A nanobody against a ribosomal subunit interface protein

A glutamate lay between two isoleucines on a β-strand of the ribosomal subunit interface protein from Candidatus Curtissbacteria, placing a negative charge in an otherwise greasy stretch. This strand and the helix beside it formed the site for a designed nanobody. All structures and binding changes described here came from computation, and none was measured.

The target sequence was: MKVSITAIHLKEFPKAKEYAQSKIESLAKYHPHLEAVNVRLIGKKSHRGQEQDYYCELIIHIPKHRIEILDSERAINKAIDKAIERAKKTLVRYKEKGISKKHKAAIRAKTVRRI

The starting nanobody was: QVQLQESGGGLVQAGGSLRLSCAASERRFMLRAVGWFRQGPGKEREFAAAIDFSEGRTYYADSVKGRFTISRDNDKNTVYLQMNSLKPDDTAVYYCAAARVYVEDDIGDPDLYQYWGQGTQVTVSS

Folding the sequences together gives this model.
């Protein structure tokens, strides 16, 4: 499993990176073929506010699927926790789909060009 | 908490057009996808169209390809469904749905969507 953790506007990134790393490593037990997890940790002021919001983006690669998760909280570790819990649920769901060998009809993606 | 509000439904003659809108009430939560689902009389809810918020890719059910166009206005946090060449079979309640998880190849699965609007009625007369 390949792991990449990056940050945008996050002053305490070393601590947040360490926390995210340990949580991401725990995901491997929820899917036997977890290929990669790319993490972006984001600090951002809320719209109109003086409040600081934190975001955790996960891009998770398993065979045949690219999973994207984004969660936010008032603290970076809480945003990480929410994103990880959503990732666990999603990984378990797709492990079970692989076991059943039944697959819902897929709808193919179209590329949208914004020229 | 994300609340979704659909608008733009109504009665239209076959061959006509409507544009549905879906506005999200909270901007603090970044969504990964928005989809439109529809439920006709006596039928199961089915996927119509979706747009992802990462790359802006659009997805359509075969029954609406070439007639429906999904788009997004980032400034207003609003997603639109332009419906052209409407047919009586398009008569349904149309639901806007939003997801915190985007899964390529499975964006038409209603179980991926955590937030749902109340629906707007579209009626296409012959």
């Amino acid at each position: 499993m390949k792991v990449s953790i990056t940050a945008i506007h996050l002053k305490e990134f070393p601590k947040a990176k360490e926390y995210a790393q340990s949580k991401i490593e725990s995901l491997a037990k929820y899917h036997p073929h977890l290929e990669a997890v790319n993490v972006r940790l984001i600090g951002k002021k809320s719209h109109r506010g003086q409040e600081q919001d934190y975001y955790c983006e996960l891009i998770i690669h398993i065979p045949k699927h690219r999973i994207e998760i984004l969660d936010s909280e008032r603290a970076i570790n809480k945003a990480i926790d929410k994103a990880i819990e959503r990732a666990k649920k999603t990984l378990v769901r797709y492990k079970e789909k692989g076991i059943s060998k039944k697959h819902k009809a897929a709808i193919r993606a179209k590329t949208v060009r914004r020229i | 908490q994300v609340q979704l509000q659909e608008s733009g439904g109504g009665l239209v003659q076959a061959g006509g057009s409507l544009r549905l809108s879906c506005a999200a009430s909270e901007r603090r939560f970044m969504l990964r996808a928005v989809g439109w689902f529809r439920q006709g009389p006596g039928k199961e809810r089915e996927f119509a169209a979706a747009i992802d918020f990462s790359e802006g890719r659009t997805y359509y059910a075969d029954s609406v390809k070439g007639r429906f166009t999904i788009s997004r206005d980032n400034d207003k946090n609003t997603v639109y469904l332009q419906m052209n060449s409407l047919k009586p079979d398009d008569t349904a309640v149309y639901y806007c749905a939003a997801a915190r998880v985007y899964v390529e190849d499975d964006i038409g699965d209603p179980d991926l969507y955590q937030y749902w609007g109340q629906g707007t009625q579209v009626t296409v007369s012959s």

Numbering runs sequentially along each chain and follows no antibody convention. In the starting model, the binder's CDR3 paired its backbone with the target strand, Y102 opposite the glutamate, E68, and E104 opposite R66. Binder V101 and V103 faced the flanking isoleucines and the helix, while CDR1 reached the target's Y55 and L70. Each mutant was made from the best design so far, the incumbent, and compared with it.

After V101Y, in CDR3, the binder was predicted to lose affinity relative to the incumbent. The valine had nestled against target I69 and R86, where strand met helix. The mutant could not be placed reliably on the target, so its contacts were unknown, but a phenol ring was probably too large for that space.

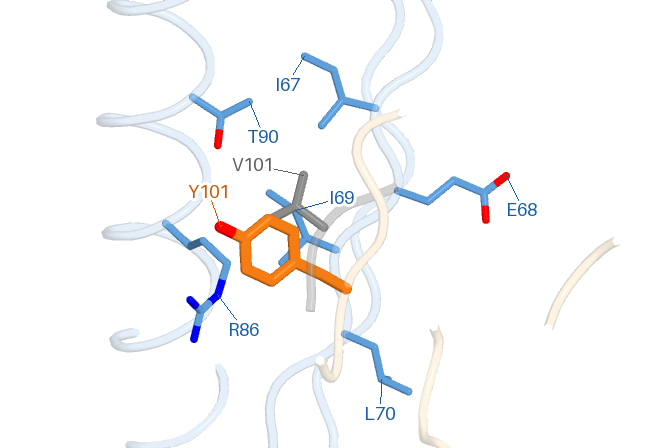
V101Y is shown near target I69, R86 and T90, with the old side chain gray, the new one orange and target residues blue. In every panel, a dashed line is a polar contact in that particular model; the text counts only contacts that most of the models share.

With S54N and G56D in CDR2 and V103M in CDR3, the modelled interface was plausibly less stable. Binder S54 had grazed target E68, G56 had made no lasting contact, and V103 had rested on target H65, I67 and Y94. No dependable pose emerged. A long methionine may have fitted poorly where compact valine had sat, but the three edits could not be separated.

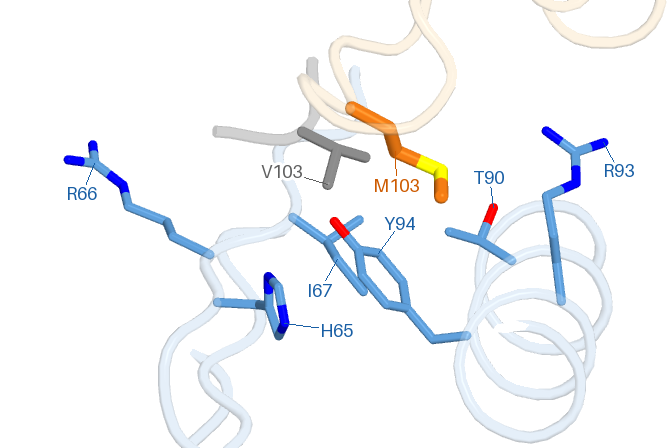
V103M is shown near target H65, I67 and Y94.

The CDR3 mutant D109M was predicted to perform like the incumbent, which was retained. The aspartate's salt bridge to target K97 disappeared, and methionine found no regular partner. The pose shifted, and binder E104 lost its backbone hydrogen bond to target R66. Evidently these contacts were dispensable, as exposed salt bridges competing with water often are.

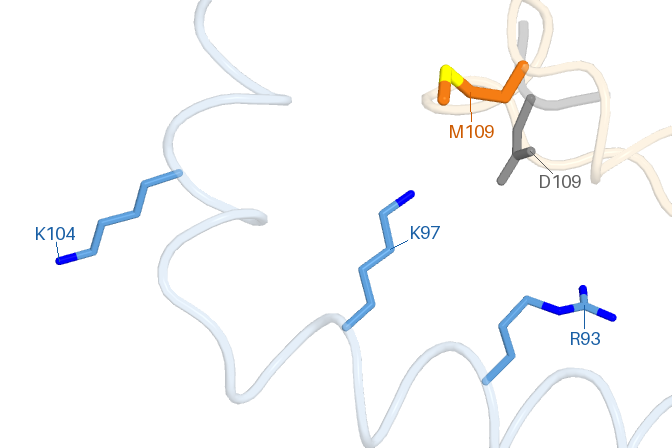
D109M is shown near target R93, K97 and K104.

The D109W mutant's computed binding fell short of the incumbent's, and its position on the target was uncertain. Methionine had removed the same salt bridge to target K97 without penalty, so the likelier problem was the bulky, rigid indole, which may have disturbed the loop or crowded the helix.

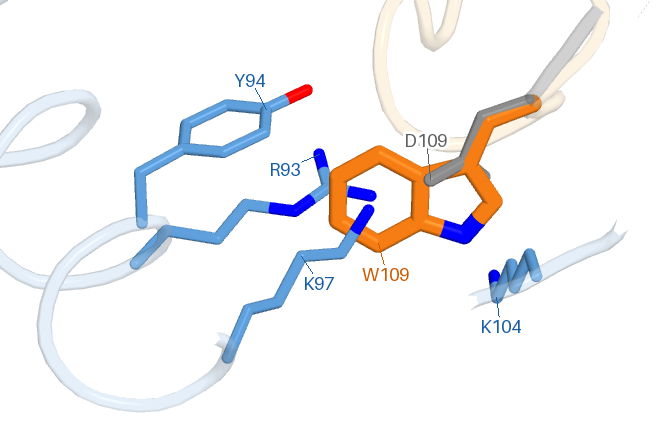
D109W is overlaid on the earlier pose, near target R93, Y94 and K97.

L112Y, also in CDR3, brought a predicted loss of affinity. The leucine had only brushed target R93 and Y94, and the tyrosine mutant gave no trustworthy complex. So light a contact did not explain the loss.

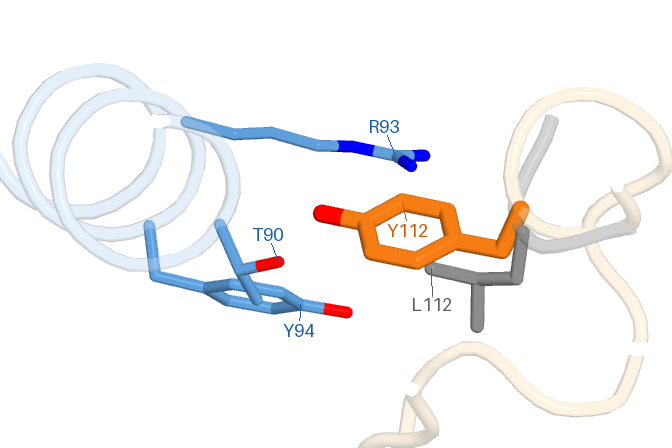
L112Y is overlaid on the earlier pose, near target T90, R93 and Y94.

After V101G, the interface was modelled as plausibly less stable, with no settled pose. Glycine removed the side chain that had covered target I69 and R86, and would also loosen a backbone that needed to lie extended. Together with the tyrosine result, this suggested a preference for a medium-sized aliphatic residue.

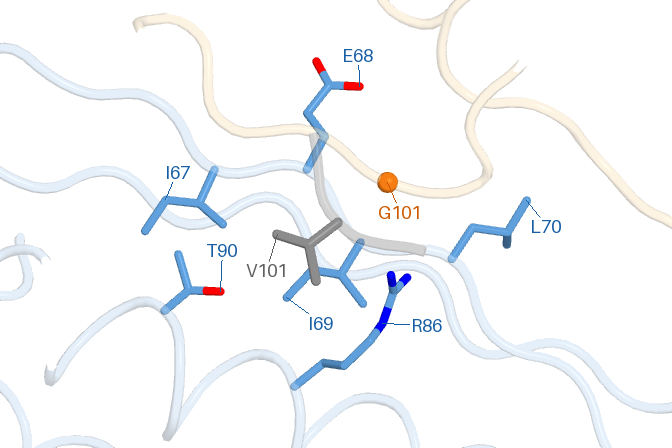
V101G is shown near target I69, R86 and T90.

Carrying R32L in CDR1 and R100E in CDR3, the binder was predicted to underperform the incumbent. R32 had formed salt bridges with target E57 and E68. R100 had paired with target D71 and hydrogen-bonded to the backbone of L70, despite the positive R86 nearby. The mutant had no reliable pose. Glutamate might have been repelled by D71, but either edit could have been responsible.

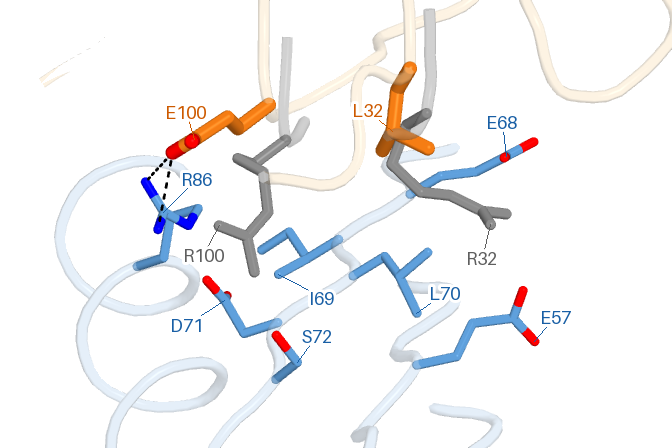
R100E and R32L are shown near target E57, E68, L70, D71 and R86.

The Y102H mutant's predicted binding paralleled the incumbent's, and the edit was not kept. Although the pose moved, histidine preserved both the backbone hydrogen bond to target E68 and the packing against it. The tyrosine hydroxyl therefore seemed to contribute little.

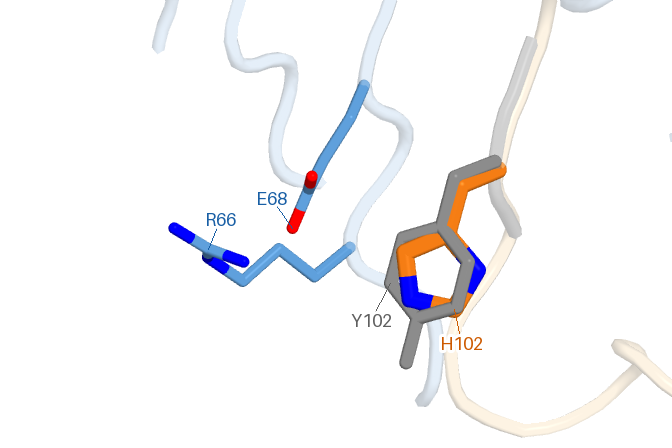
Y102H is shown near target R66 and E68.

When S54D accompanied Y102H, the binder was expected to lose affinity, and its placement became uncertain. Because Y102H alone had been neutral, suspicion fell on the CDR2 edit. Serine had lain at the edge of target E68, where an aspartate would bring like charges together.

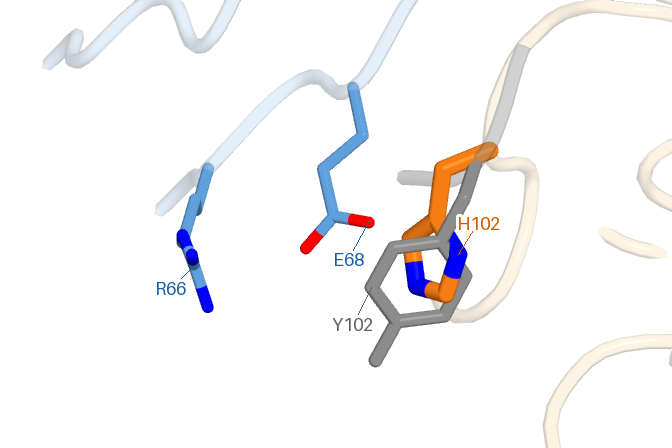
Y102H is shown near target R66 and E68 in the mutant that also carried S54D.

The combination of G56S in CDR2 with V101T and G108R in CDR3 gave a plausibly less stable interface in the model, and no credible pose. Binder G56 had lacked a steady partner, and G108 had skimmed target I107. Threonine would put a hydroxyl where valine had met target I69, but replacing two glycines could equally have strained the loops.

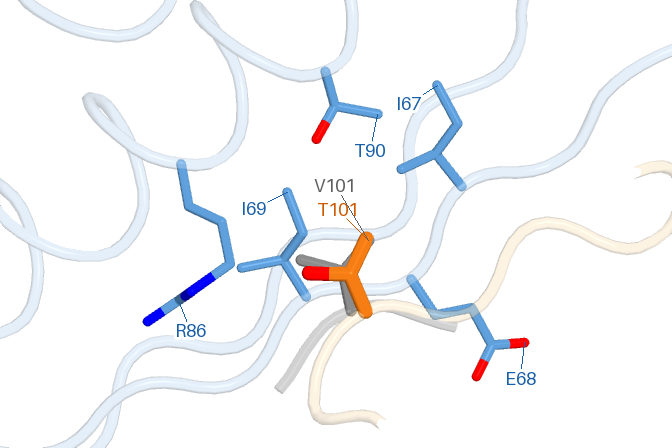
V101T is shown near target I69, R86 and T90.

The CDR1 mutant F29L was predicted to outperform the incumbent and took its place. Phenylalanine had made only glancing contact with target S72, and leucine made no persistent contact at all. The pose shifted, but the contacts did not account for the gain.

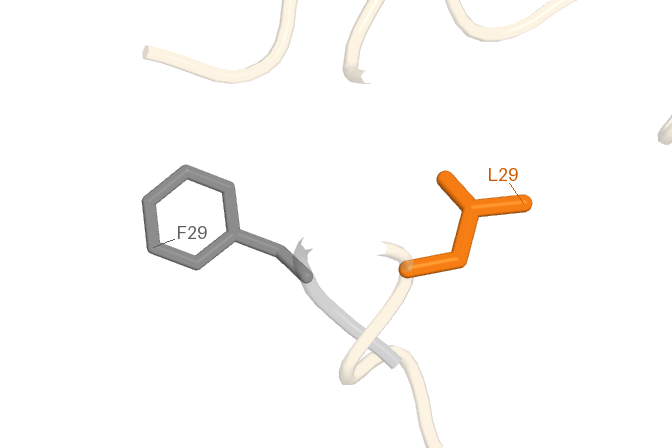
F29L is shown with the old binder overlaid on the new pose and no target residue close enough to draw.

With M30S in CDR1 and V101I in CDR3, computed binding surpassed the incumbent's, and both edits were carried forward. Serine kept the methionine's contacts with target Y55 and L70, though not with D71. Isoleucine lay on target I69 and R86 as valine had, and its extra carbon may have filled the space better. As the pose adjusted, binder R28 settled against target D53 and S72, and R100 now bonded to target L70 backbone to backbone. Binder S54 lost a hydrogen bond to target E68, while binder R57 moved away from the like charge of target R66. Neither edit could be credited alone.

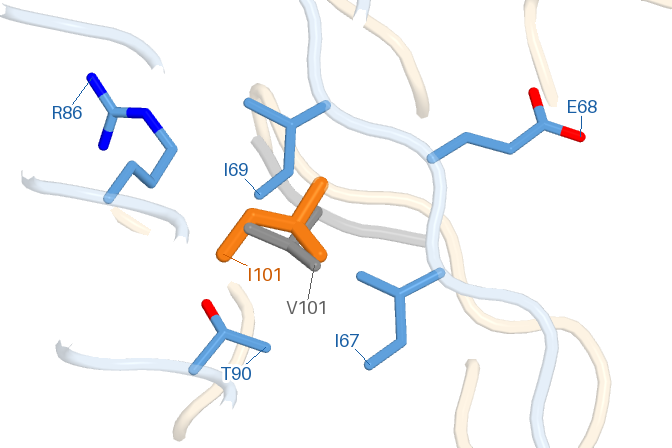
V101I is shown near target I69, R86 and T90.

After V103F, the binder showed a large predicted loss of affinity. Valine had fitted against target I67 and Y94, whereas the phenylalanine mutant could not be positioned with confidence. The gap between strand and helix was probably too tight for a benzene ring.

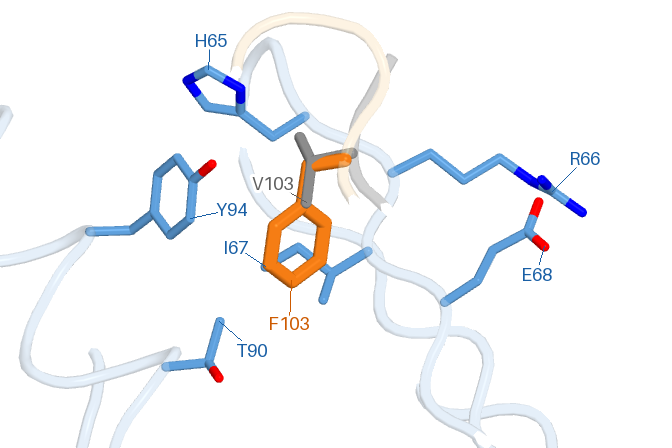
V103F is overlaid on the earlier pose, near target I67, T90 and Y94.

The modelled interface after Y102L was plausibly more stable, and this mutant became the incumbent. Leucine retained the backbone hydrogen bond and packing with target E68. The pose shifted, and binder R32 gained packing against target E68 and I69. A smaller, nonpolar side chain may have covered the glutamate's methylene groups while letting CDR1 approach more closely.

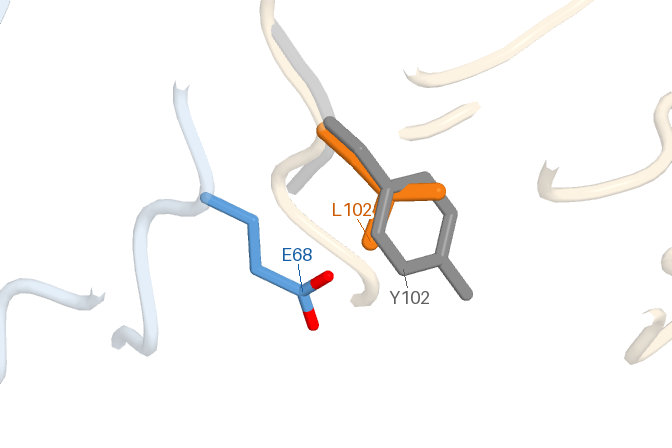
Y102L is shown beside target E68.

The L102N mutant was predicted to underperform the incumbent by a wide margin, and it lacked a dependable pose. Asparagine is close to leucine in size, but is polar and less suited to β-strands. Since tyrosine, histidine and leucine had all held the pairing with target E68, the position seemed to need a ring or a hydrocarbon surface that a short amide could not supply.

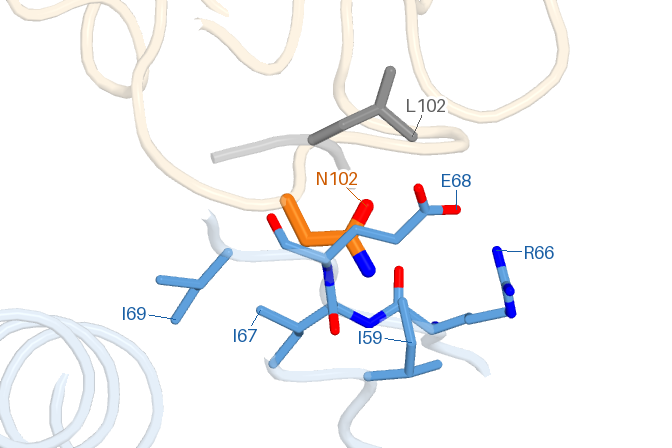
L102N is overlaid on the earlier pose, near target I59, R66 and E68.

Computed binding of the L29F mutant, which restored the original CDR1 residue, matched the incumbent's, and leucine stayed. Both side chains merely grazed target Y55. Binder S30 lost a hydrogen bond to target S72, and R32 lost packing on target E68 and I69, without evident cost. The earlier advantage of leucine thus appeared to depend on the rest of the design.

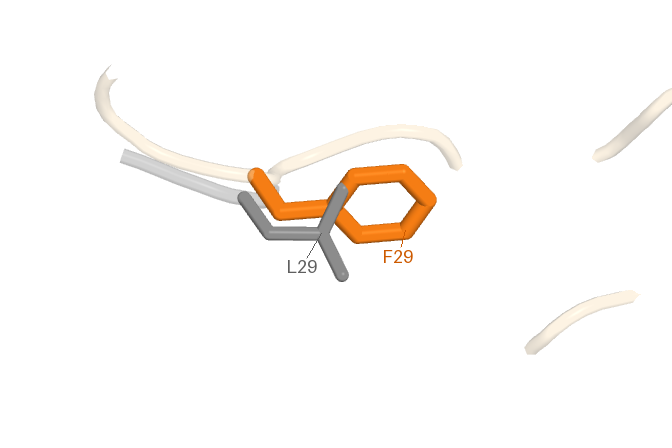
L29F is shown with no target residue close enough to draw.

With L29F and R32L in CDR1 and E55R in CDR2, the binder was predicted to gain affinity, and all three edits were adopted. Binder F29 again just reached target Y55. L32 gave up the arginine's salt bridges to target E57 and E68 but kept its packing on E68, I69 and L70. Binder position 55, previously without a steady partner, now held an arginine near target R66, an unfavorable pairing in principle, and binder S54 regained its hydrogen bond to E68. Since L29F alone had been neutral, the gain probably came from R32L, E55R or both. Leucine may have covered the strand without the cost of burying a charge. Its presence here also made R100E the likelier cause of the earlier loss with R32L.

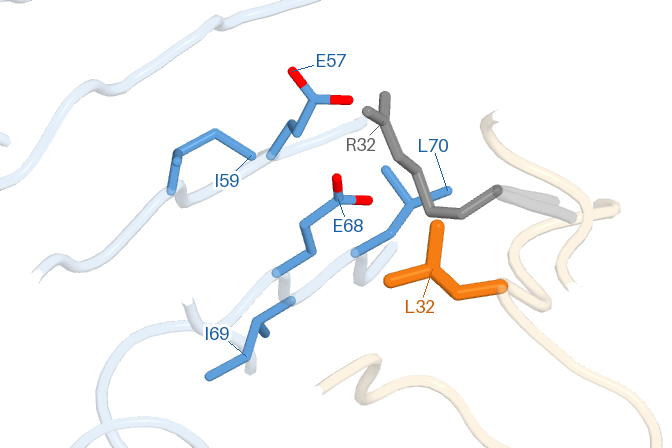
R32L is shown near target E57, E68, I69 and L70.

After L32E, the modelled interface was plausibly far less stable, and no convincing pose remained. Leucine had lain across target E68, I69 and L70. Glutamate would place a negative charge on that partly nonpolar patch, near E57 and E68, so repulsion and lost hydration were likely causes.

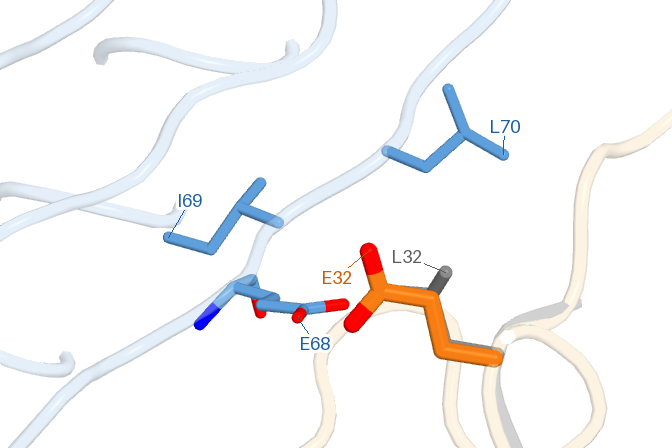
L32E is overlaid on the earlier pose, near target E68, I69 and L70.

The best design overall carried M30S, R32L, E55R, V101I and Y102L, with position 29 returned to phenylalanine. It was predicted to bind far better than the starting nanobody, and its interface was modelled with confidence.

Its sequence was: QVQLQESGGGLVQAGGSLRLSCAASERRFSLLAVGWFRQGPGKEREFAAAIDFSRGRTYYADSVKGRFTISRDNDKNTVYLQMNSLKPDDTAVYYCAAARILVEDDIGDPDLYQYWGQGTQVTVSS

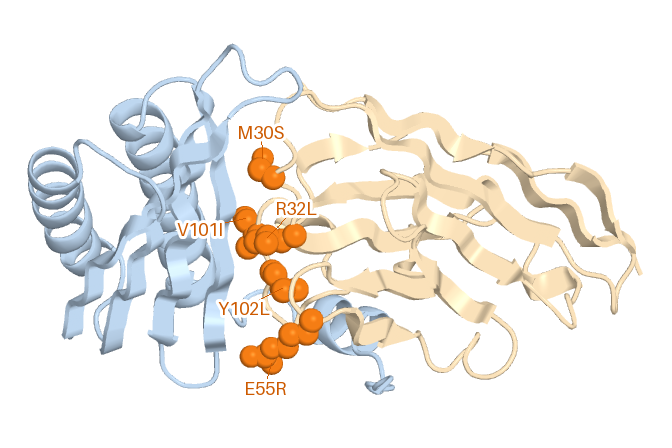
The final complex is shown with the target pale blue, the binder pale orange and side chains differing from the start as orange spheres.

For this target, the predictions favored a CDR3 paired with the exposed strand, through backbone bonds from binder R100 to target L70 and from L102 to E68. They favored compact aliphatic side chains along it: isoleucine or valine at 101 against target I69 and R86, leucine at 102 against E68, and valine at 103 against I67 and Y94. In CDR1, the preferred design had leucine at 32 over the strand and serine at 30 beside target Y55, L70 and S72. Polar contacts lined the rim, with binder R27 meeting target E51, S54 meeting E68, and D106 meeting Y94 and K97, although their individual worth was not established.

The predictions disfavored aromatic bulk at binder positions 101 and 103, glycine at 101, asparagine at 102, tryptophan at 109 and tyrosine at 112. They also weighed against negative charge near the target's acidic strand residues, clearly at binder position 32 and probably at 54 and 100. Salt bridges from positions 32 and 109 could be spared, and close, mostly nonpolar packing along the strand appeared to matter more.